Redesigning an antibody against a sigma-70 family protein

The antibody covers a mostly helical surface of an Actinomycetes RNA polymerase sigma factor of the sigma-70 family. Leucine, valine and isoleucine form a greasy patch there, bordered by acidic side chains and a short loop.

Target sequence: MLRSALARLKPEEREVLGLVAWEDLTVAEAGRVLDIPAGTARRLLHQARKTLRETPEVAALLRVPTT

Starting antibody Fv: VH: QVQLQESGPGLVKPSETLSLTCTVSGGSISNRIYYWGWIRQPPGKGLEWIGSIHYSGSTYYNPSLKSRVTISVDTSKNQFSLKMNSMTAADTAVYYCARGFQGLFPPPGSPPLGQFSYWGQGTLVTVSS VL: QSALTQPPSVSGAPGQRVAISCTGSSANIGAGNSAHWYQQLPRTAPKLLIYGDNIRISGVPDRFSGSQSGTSASLVITGLQPEDEADYFCQSVDNSLGAIVFGTGTKVTVL

This is the structural model for those sequences.
Amino acid sequence: MLRSALARLKPEEREVLGLVAWEDLTVAEAGRVLDIPAGTARRLLHQARKTLRETPEVAALLRVPTT
Amino acid sequence: QVQLQESGPGLVKPSETLSLTCTVSGGSISNRIYYWGWIRQPPGKGLEWIGSIHYSGSTYYNPSLKSRVTISVDTSKNQFSLKMNSMTAADTAVYYCARGFQGLFPPPGSPPLGQFSYWGQGTLVTVSS
Amino acid sequence: QSALTQPPSVSGAPGQRVAISCTGSSANIGAGNSAHWYQQLPRTAPKLLIYGDNIRISGVPDRFSGSQSGTSASLVITGLQPEDEADYFCQSVDNSLGAIVFGTGTKVTVL
């Protein structure tokens, strides 16, 4: 369930989400880890959360808003 | 801000062992999200990944080189190292160290994600009598 | 025998568009693994340019773009500039080899 929901994300979206959700980084810190602009990191995080909205139990586990 | 610098001999005799060290500055090697890699490039040719190490000691090797390669880490010196046995003329190359990133949910059995964001300047190692 | 194949060279006039293919297989790009792109200027270390499917590294101009689909990836340079003359390498993970693999490399020439 969780692994299959995460597989729907692009790898780069999954990386930003993981850094924020499990490594407890800010999105700006995640951008610095990946050496990408903060705006790009925010867009990737937004896209990851949008994709996960279809799976509320997964979004709640990752602390991603469902709405 | 993170900087990597290779050090070691530039000339190695055939059949001998290459030892290189990468010194990391401007950041800590002891970080759970980074993997530290060795990549080489024969003159005028492409790039070949040798292997990567996590500061915890977890190590991944190119299968074609695995029998003669050891990568190690020394967290107290903020360094990681490459040892390659039985050197031949075919091993003449520029050797790079680099910082790689590991994804949090890799497919089972996969090596680290492996994009290398920071590279050392490289050191030429020539294998010659 | 490389797991990722690139054309040996491509060329274009200043201001034009060039595309560099990176042909993989079901074991690497086709398994859902990202393709990354590096620029290597003469006698320098490679520099990461594109992370994954078109994520530009900080400071990389938007005339560089990447894409991947199926078992292949592509790097596109629009508005080609003289300083873009370099070698370009793609890179991915190959699940069957258990290895990080680099493409064969492409020399971009600006005419």

Every structure and outcome here is computed, and none has been checked by experiment. Antibody residues are labelled heavy or light and numbered sequentially along each chain. Each variant is made from, and compared with, the best design so far, called the parent sequence.

Q: Heavy Phe101, in CDR-H3, rests against target Glu15, Leu19, Val33 and Leu34. In CDR-L2, light Ile57 touches target Asp35 and light Ser58 hydrogen-bonds to it, backbone to backbone. Changing heavy Phe101 to Tyr, light Ile57 to Asn and light Ser58 to Lys gives a better predicted binder: agree or disagree?

A: Disagree; it is predicted to bind worse. The variant has no reliable placement on the target, so contacts cannot show which replacement is responsible.

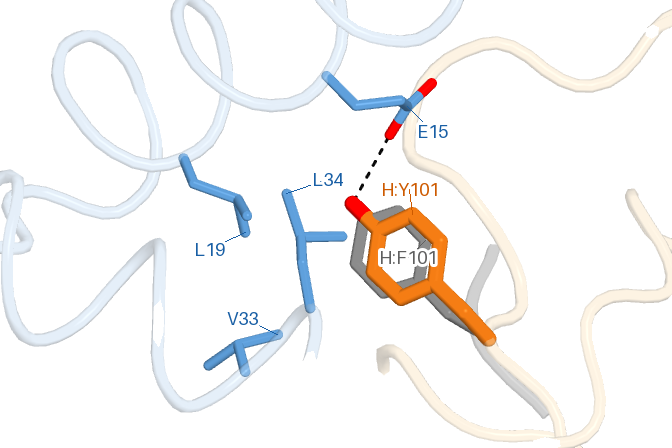
Heavy Phe101 to Tyr near target Glu15, Leu19, Val33 and Leu34, with the old side chain gray, the new one orange and target residues blue. Here and below, any dashes link polar atoms that lie close in one sampled model; the text counts only contacts that most of the models share.

Q: Heavy Ile33, in CDR-H1, lies against target Leu19, Glu23 and Val33. Is the modelled interaction reinforced by heavy Ile33 to Gly, together with heavy Phe101 to Leu and light Ile57 to Thr?

A: No, it is likely undermined severely, and no dependable pose emerges. Shrinking several hydrophobic side chains at once may leave too little to cover the greasy patch.

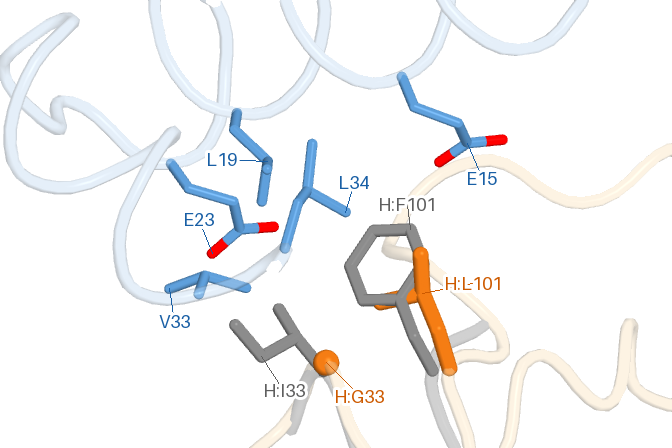
Heavy Phe101 to Leu and Ile33 to Gly, overlaid on the parent's pose, with target Glu15, Leu19, Glu23, Val33 and Leu34.

Q: Does heavy Ile33 to Tyr, alone at that same spot, leave predicted binding unchanged?

A: No, it rises greatly, and this becomes the parent sequence. Tyrosine keeps isoleucine's contacts and hydrogen-bonds to target Glu23. Nearby, heavy Arg99 gains a salt bridge to target Asp35, and heavy Tyr34 and Leu104 gain hydrogen bonds, though some packing is lost elsewhere. The broad ring probably seats the heavy chain better.

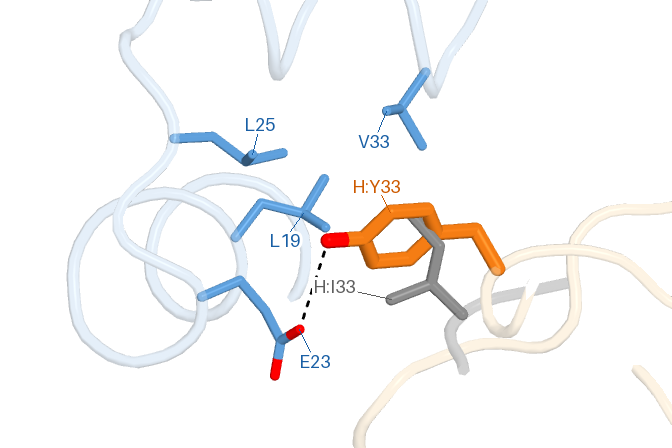
Heavy Ile33 to Tyr among target Leu19, Glu23, Leu25 and Val33.

Q: Light Ser58 hydrogen-bonds to the backbone of target Asp35. Light Ser58 to Thr improves predicted binding: true or false?

A: False; it is about equal, and the parent sequence stays. Threonine makes the same bonds, and its extra methyl group apparently adds nothing.

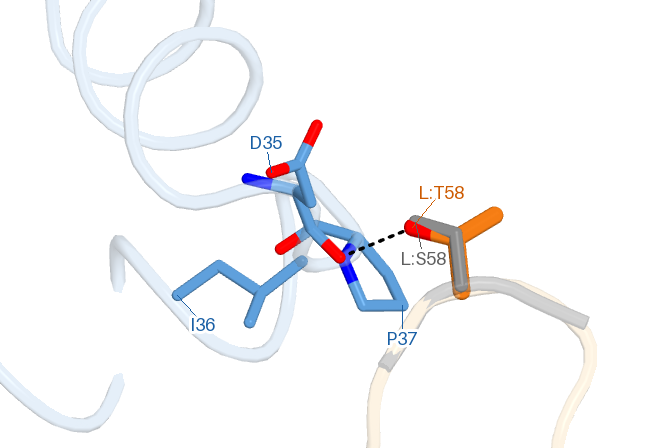
Light Ser58 to Thr beside target Asp35, Ile36 and Pro37.

Q: Light Tyr51, a framework residue, leans on target Ile36, while light Gly52 grazes target Glu12. Are light Tyr51 to Phe and Gly52 to Ser likely to strengthen the interaction?

A: No, the prediction is much weaker. Phenylalanine shifts to target Leu34 and serine hydrogen-bonds to Glu12. However, heavy Arg99 and Ser117 lose their bonds to target Asp35, and light Asp53 loses its salt bridge to target Lys10. A local gain seems to come at the cost of the wider fit.

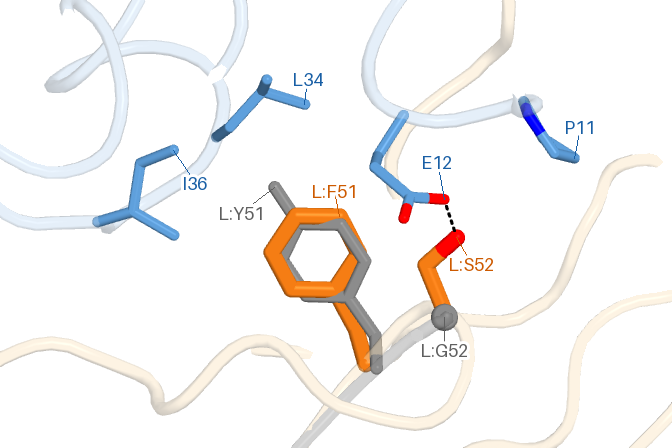
Light Tyr51 to Phe and Gly52 to Ser with target Pro11, Glu12, Leu34 and Ile36.

Q: Heavy Ser117 hydrogen-bonds to target Asp35. Light Asp53 pairs with target Lys10 and makes a backbone hydrogen bond to Glu12, while light Asn54 has no lasting contact. Does computed binding hold steady with heavy Ser117 to Glu, light Asp53 to Asn and light Asn54 to Tyr?

A: No, it goes down. The glutamate and asparagine find no stable partner, and the tyrosine only brushes target Lys10, Glu13 and Leu44. Heavy Arg99 also loses its salt bridge. Repulsion between the new glutamate and target Asp35 is one plausible contributor.

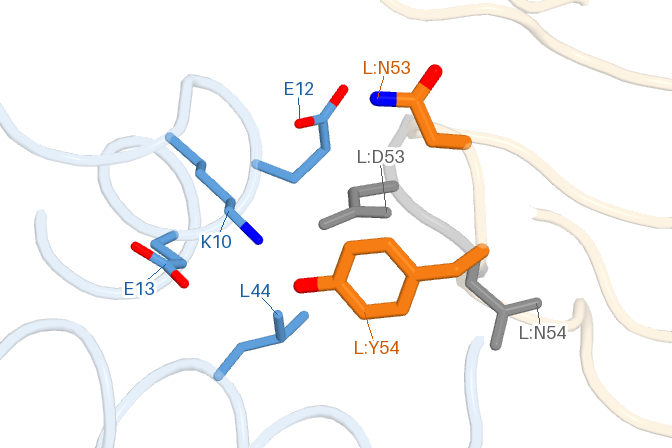
Light Asp53 to Asn and Asn54 to Tyr near target Lys10, Glu12, Glu13 and Leu44.

Q: Light Asp53 to Tyr, replacing only that partner of target Lys10 and Glu12, makes a better predicted binder. Do you agree?

A: Disagree; modelled binding is worse. The ring lies against Lys10, but the salt bridge and backbone bond disappear. Bulky packing seems a poor substitute at this charged edge.

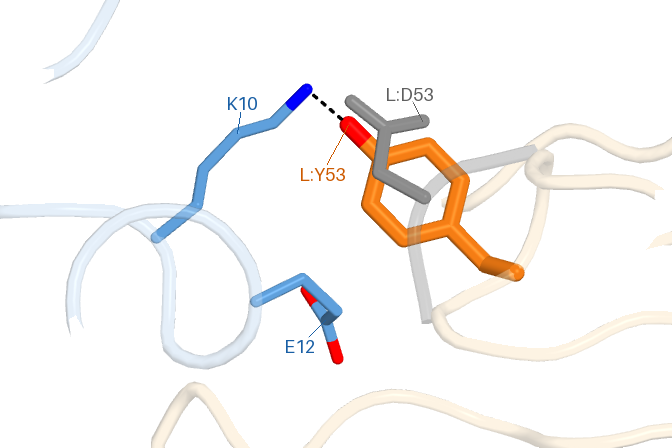
Light Asp53 to Tyr beside target Lys10 and Glu12.

Q: Heavy Tyr35 has no persistent target contact, and heavy Phe101 now touches target Glu15, Val33 and Leu34. Is the interaction likely to be reinforced by heavy Tyr35 to Asp with heavy Phe101 to Tyr?

A: Yes, likely reinforced, and both enter the parent sequence. Tyr101 keeps the packing and hydrogen-bonds to Glu15, heavy Tyr33 reaches target Leu25, and heavy Asp35 stays out of contact. The new hydroxyl is an appealing explanation, but it is not tested alone, and the earlier combination containing it fared worse.

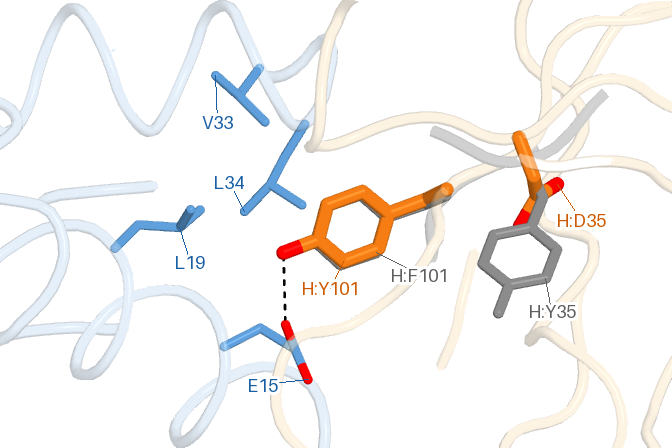
Heavy Phe101 to Tyr and Tyr35 to Asp, with target Glu15, Leu19, Val33 and Leu34.

Q: Heavy Tyr33 and Tyr101 cover the greasy patch and bond to target Glu23 and Glu15 respectively, while heavy Gly103 skims Glu15. Do heavy Tyr33 to Phe, Tyr101 to Lys and Gly103 to Pro leave predicted binding unchanged?

A: No, it falls. Phenylalanine keeps the packing without the hydrogen bond, and proline still skims Glu15. Lysine forms a salt bridge with Glu15 but gives up target Val33, and heavy Phe105 loses target Arg14, Glu15 and Gly18. A charge pair may not repay the lost packing.

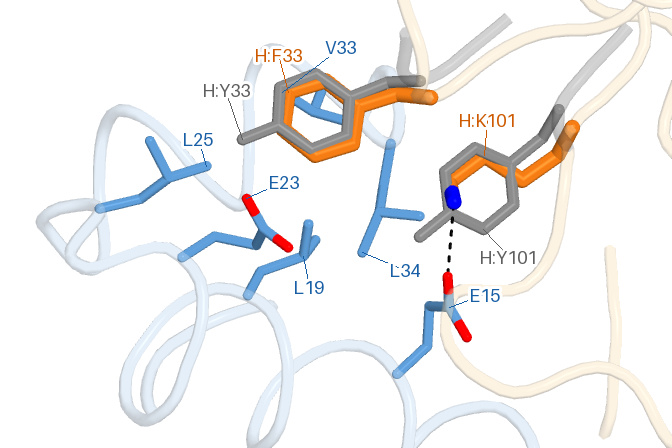
Heavy Tyr33 to Phe and Tyr101 to Lys with target Glu15, Leu19, Glu23, Leu25, Val33 and Leu34.

Q: Heavy Phe105 lies along target Arg14, Glu15, Gly18 and Trp22, and heavy Tyr118 just reaches target Asp35. Heavy Phe105 to Pro with Tyr118 to Gly improves computed binding: agree or disagree?

A: Disagree; it is computed to bind worse. Neither new residue holds a target contact. Target Gly18, lacking a side chain, leaves room for a ring against the helix, so losing Phe105 is the likelier cause.

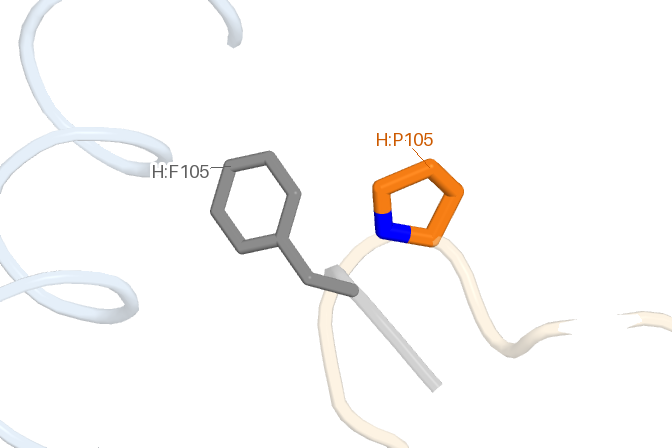
Heavy Phe105 to Pro, with the parent overlaid on the variant's pose and no target residue near enough to draw.

Q: Heavy Ser117 touches and hydrogen-bonds to target Asp35. Is heavy Ser117 to Met expected to strengthen the interaction?

A: No, it is likely left as is, and serine stays. Methionine keeps the touch without the hydrogen bond, suggesting that this bond is dispensable.

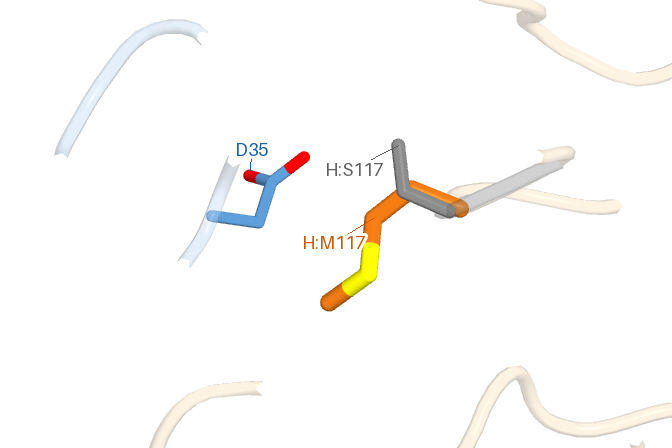
Heavy Ser117 to Met beside target Asp35.

Q: Heavy Tyr33 contacts target Leu19, Glu23, Leu25 and Val33, with a hydrogen bond to Glu23. Does heavy Tyr33 to Phe alone leave modelled binding unchanged?

A: Yes, essentially, and tyrosine stays. The hydrogen bond goes while the packing remains. The earlier gain over isoleucine therefore probably comes from the aromatic ring more than the hydroxyl.

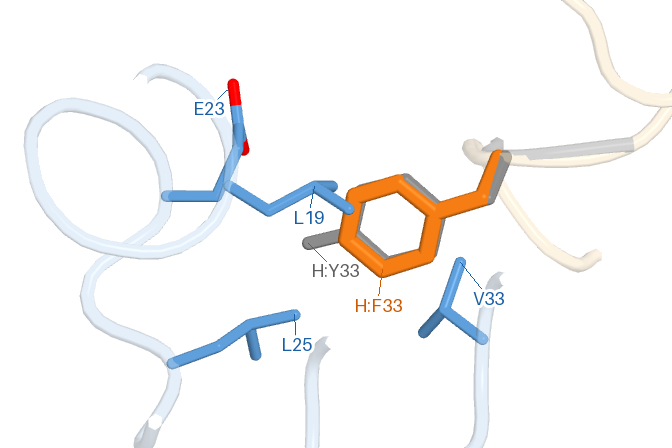
Heavy Tyr33 to Phe among target Leu19, Glu23, Leu25 and Val33.

Q: Heavy Arg32, in CDR-H1, forms a salt bridge with target Glu23. Heavy Arg32 to Leu gives a better predicted binder: true or false?

A: False; it is about equal and is not kept. Leucine only grazes Glu23, and heavy Phe105 slips off target Glu15. The salt bridge seems to add little, perhaps because water competes for both charges.

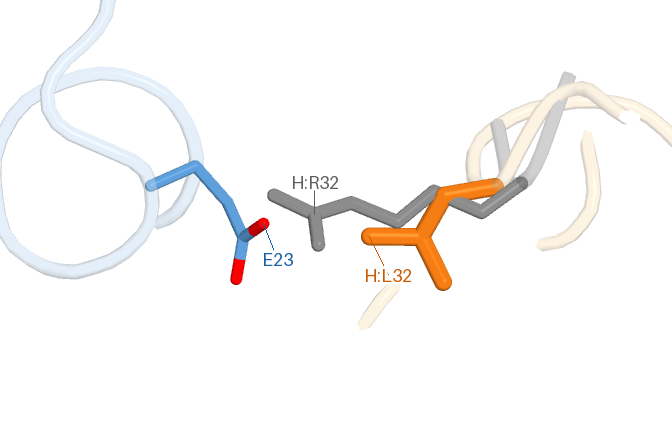
Heavy Arg32 to Leu beside target Glu23.

Q: Heavy Tyr101 bonds to target Glu15 and covers Val33 and Leu34. Is heavy Tyr101 to Ser likely to reinforce the interaction?

A: No, it is predicted to weaken sharply. Serine holds no steady contact, and heavy Leu104 replaces Phe105 against Glu15. A hydroxyl on so short a side chain apparently can neither reach the glutamate nor cover the hydrophobic pair.

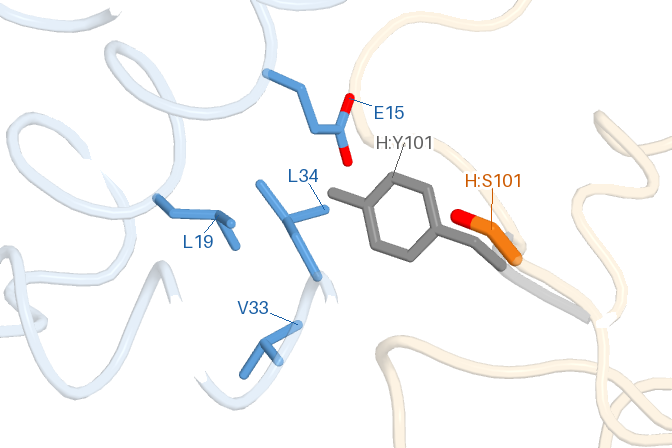
Heavy Tyr101 to Ser with target Glu15, Leu19, Val33 and Leu34.

Q: Heavy Arg99 pairs with target Asp35, heavy Gly103 skims target Glu15, and light Asp53 pairs with target Lys10. Is predicted binding unaffected by heavy Arg99 to Lys, heavy Gly103 to Lys and light Asp53 to Thr?

A: No, it drops steeply. None of the new residues keeps a contact, and heavy Phe105 loses target Arg14, Glu15 and Gly18. CDR-H3 may be displaced, though no single replacement can be blamed.

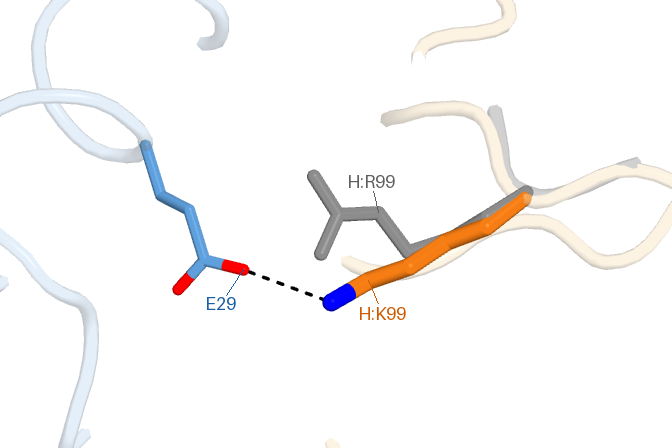
Heavy Arg99 to Lys, with the parent overlaid on the variant's pose and target Glu29 drawn.

Q: Heavy Asp35 makes no lasting contact with the target. Heavy Asp35 to His improves predicted binding: agree or disagree?

A: Disagree; it is about equal, and aspartate stays. Histidine also makes no steady contact, although heavy Leu113 now meets target Glu15. This tolerance hints that heavy Tyr101 drove the earlier joint gain, though removing heavy Tyr35 could also have helped.

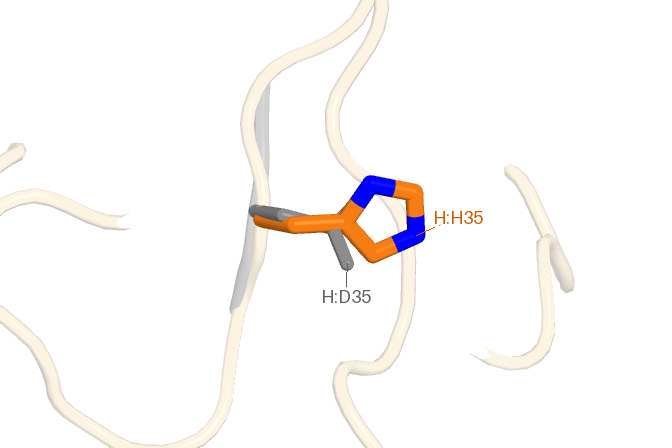
Heavy Asp35 to His, with no target residue near enough to draw.

Q: Is the modelled interaction reinforced by heavy Arg32 to Lys, at the salt bridge with target Glu23?

A: No, it is likely much the same, and arginine stays. Lysine preserves the bridge, while heavy Phe105 loses touch with target Glu15. As with leucine, this position appears forgiving.

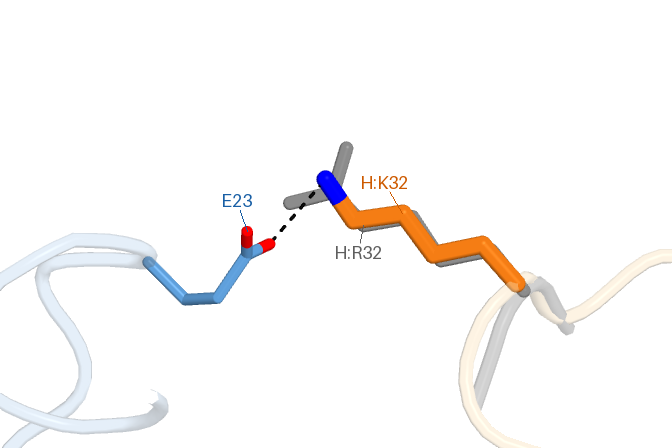
Heavy Arg32 to Lys beside target Glu23.

Q: Heavy Gly103 and Tyr118 lightly touch target Glu15 and Asp35 respectively, and light Asp53 pairs with target Lys10. Do heavy Gly103 to Pro, heavy Tyr118 to Lys and light Asp53 to Asn leave predicted binding unchanged?

A: No, it goes up, and all are kept. Proline and lysine retain the faint contacts, asparagine loses the salt bridge, and light Ser58 takes over target Ile36 from light Ile55. These contacts do not explain the gain. Proline might stiffen CDR-H3 and lysine might suit the acidic surface, but the proline and asparagine each appeared in a weaker combination too.

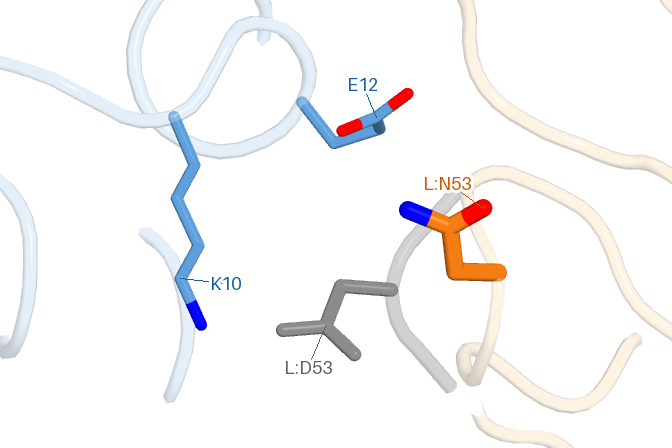
Light Asp53 to Asn near target Lys10 and Glu12.

This last variant is the best overall, with a confidently modelled interface and far better predicted binding than the start. It carries heavy Ile33 to Tyr, Tyr35 to Asp, Phe101 to Tyr, Gly103 to Pro and Tyr118 to Lys, plus light Asp53 to Asn.

Final antibody Fv: VH: QVQLQESGPGLVKPSETLSLTCTVSGGSISNRYYDWGWIRQPPGKGLEWIGSIHYSGSTYYNPSLKSRVTISVDTSKNQFSLKMNSMTAADTAVYYCARGYQPLFPPPGSPPLGQFSKWGQGTLVTVSS VL: QSALTQPPSVSGAPGQRVAISCTGSSANIGAGNSAHWYQQLPRTAPKLLIYGNNIRISGVPDRFSGSQSGTSASLVITGLQPEDEADYFCQSVDNSLGAIVFGTGTKVTVL

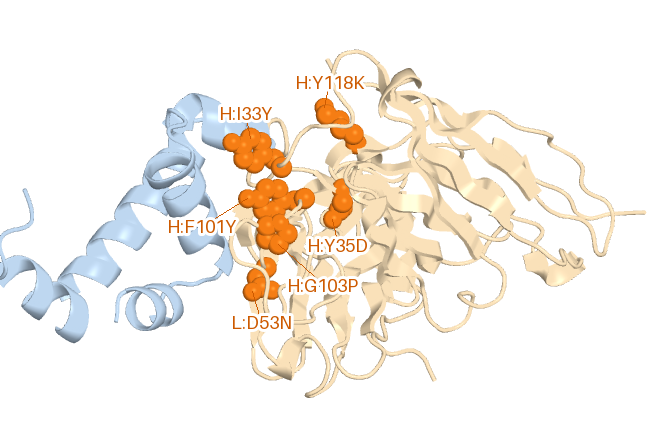
The final complex, with the target pale blue, the antibody pale orange and side chains that differ from the start as orange spheres.

The predictions favor aromatic rings over this target's greasy patch. Heavy 33 suits tyrosine or phenylalanine against target Leu19, Leu25 and Val33. Heavy 101 does best with tyrosine, which covers target Val33 and Leu34 while bonding to Glu15. With evidence only from combined replacements, they also favor keeping heavy Phe105 beside target Gly18 and Trp22, heavy Arg99 paired with target Asp35, and light Tyr51 and Gly52 near target Ile36 and Glu12.

Polar contacts elsewhere appear more negotiable. Heavy 32 accepts lysine or leucine, heavy 117 accepts methionine, and light 58 accepts threonine, which keeps the bonds to the target loop's backbone. Light 53 can give up its salt bridge as asparagine in suitable company. The predictions argue against small side chains in place of the central rings, against tyrosine at light 53 and, more tentatively, against an acidic residue facing target Asp35.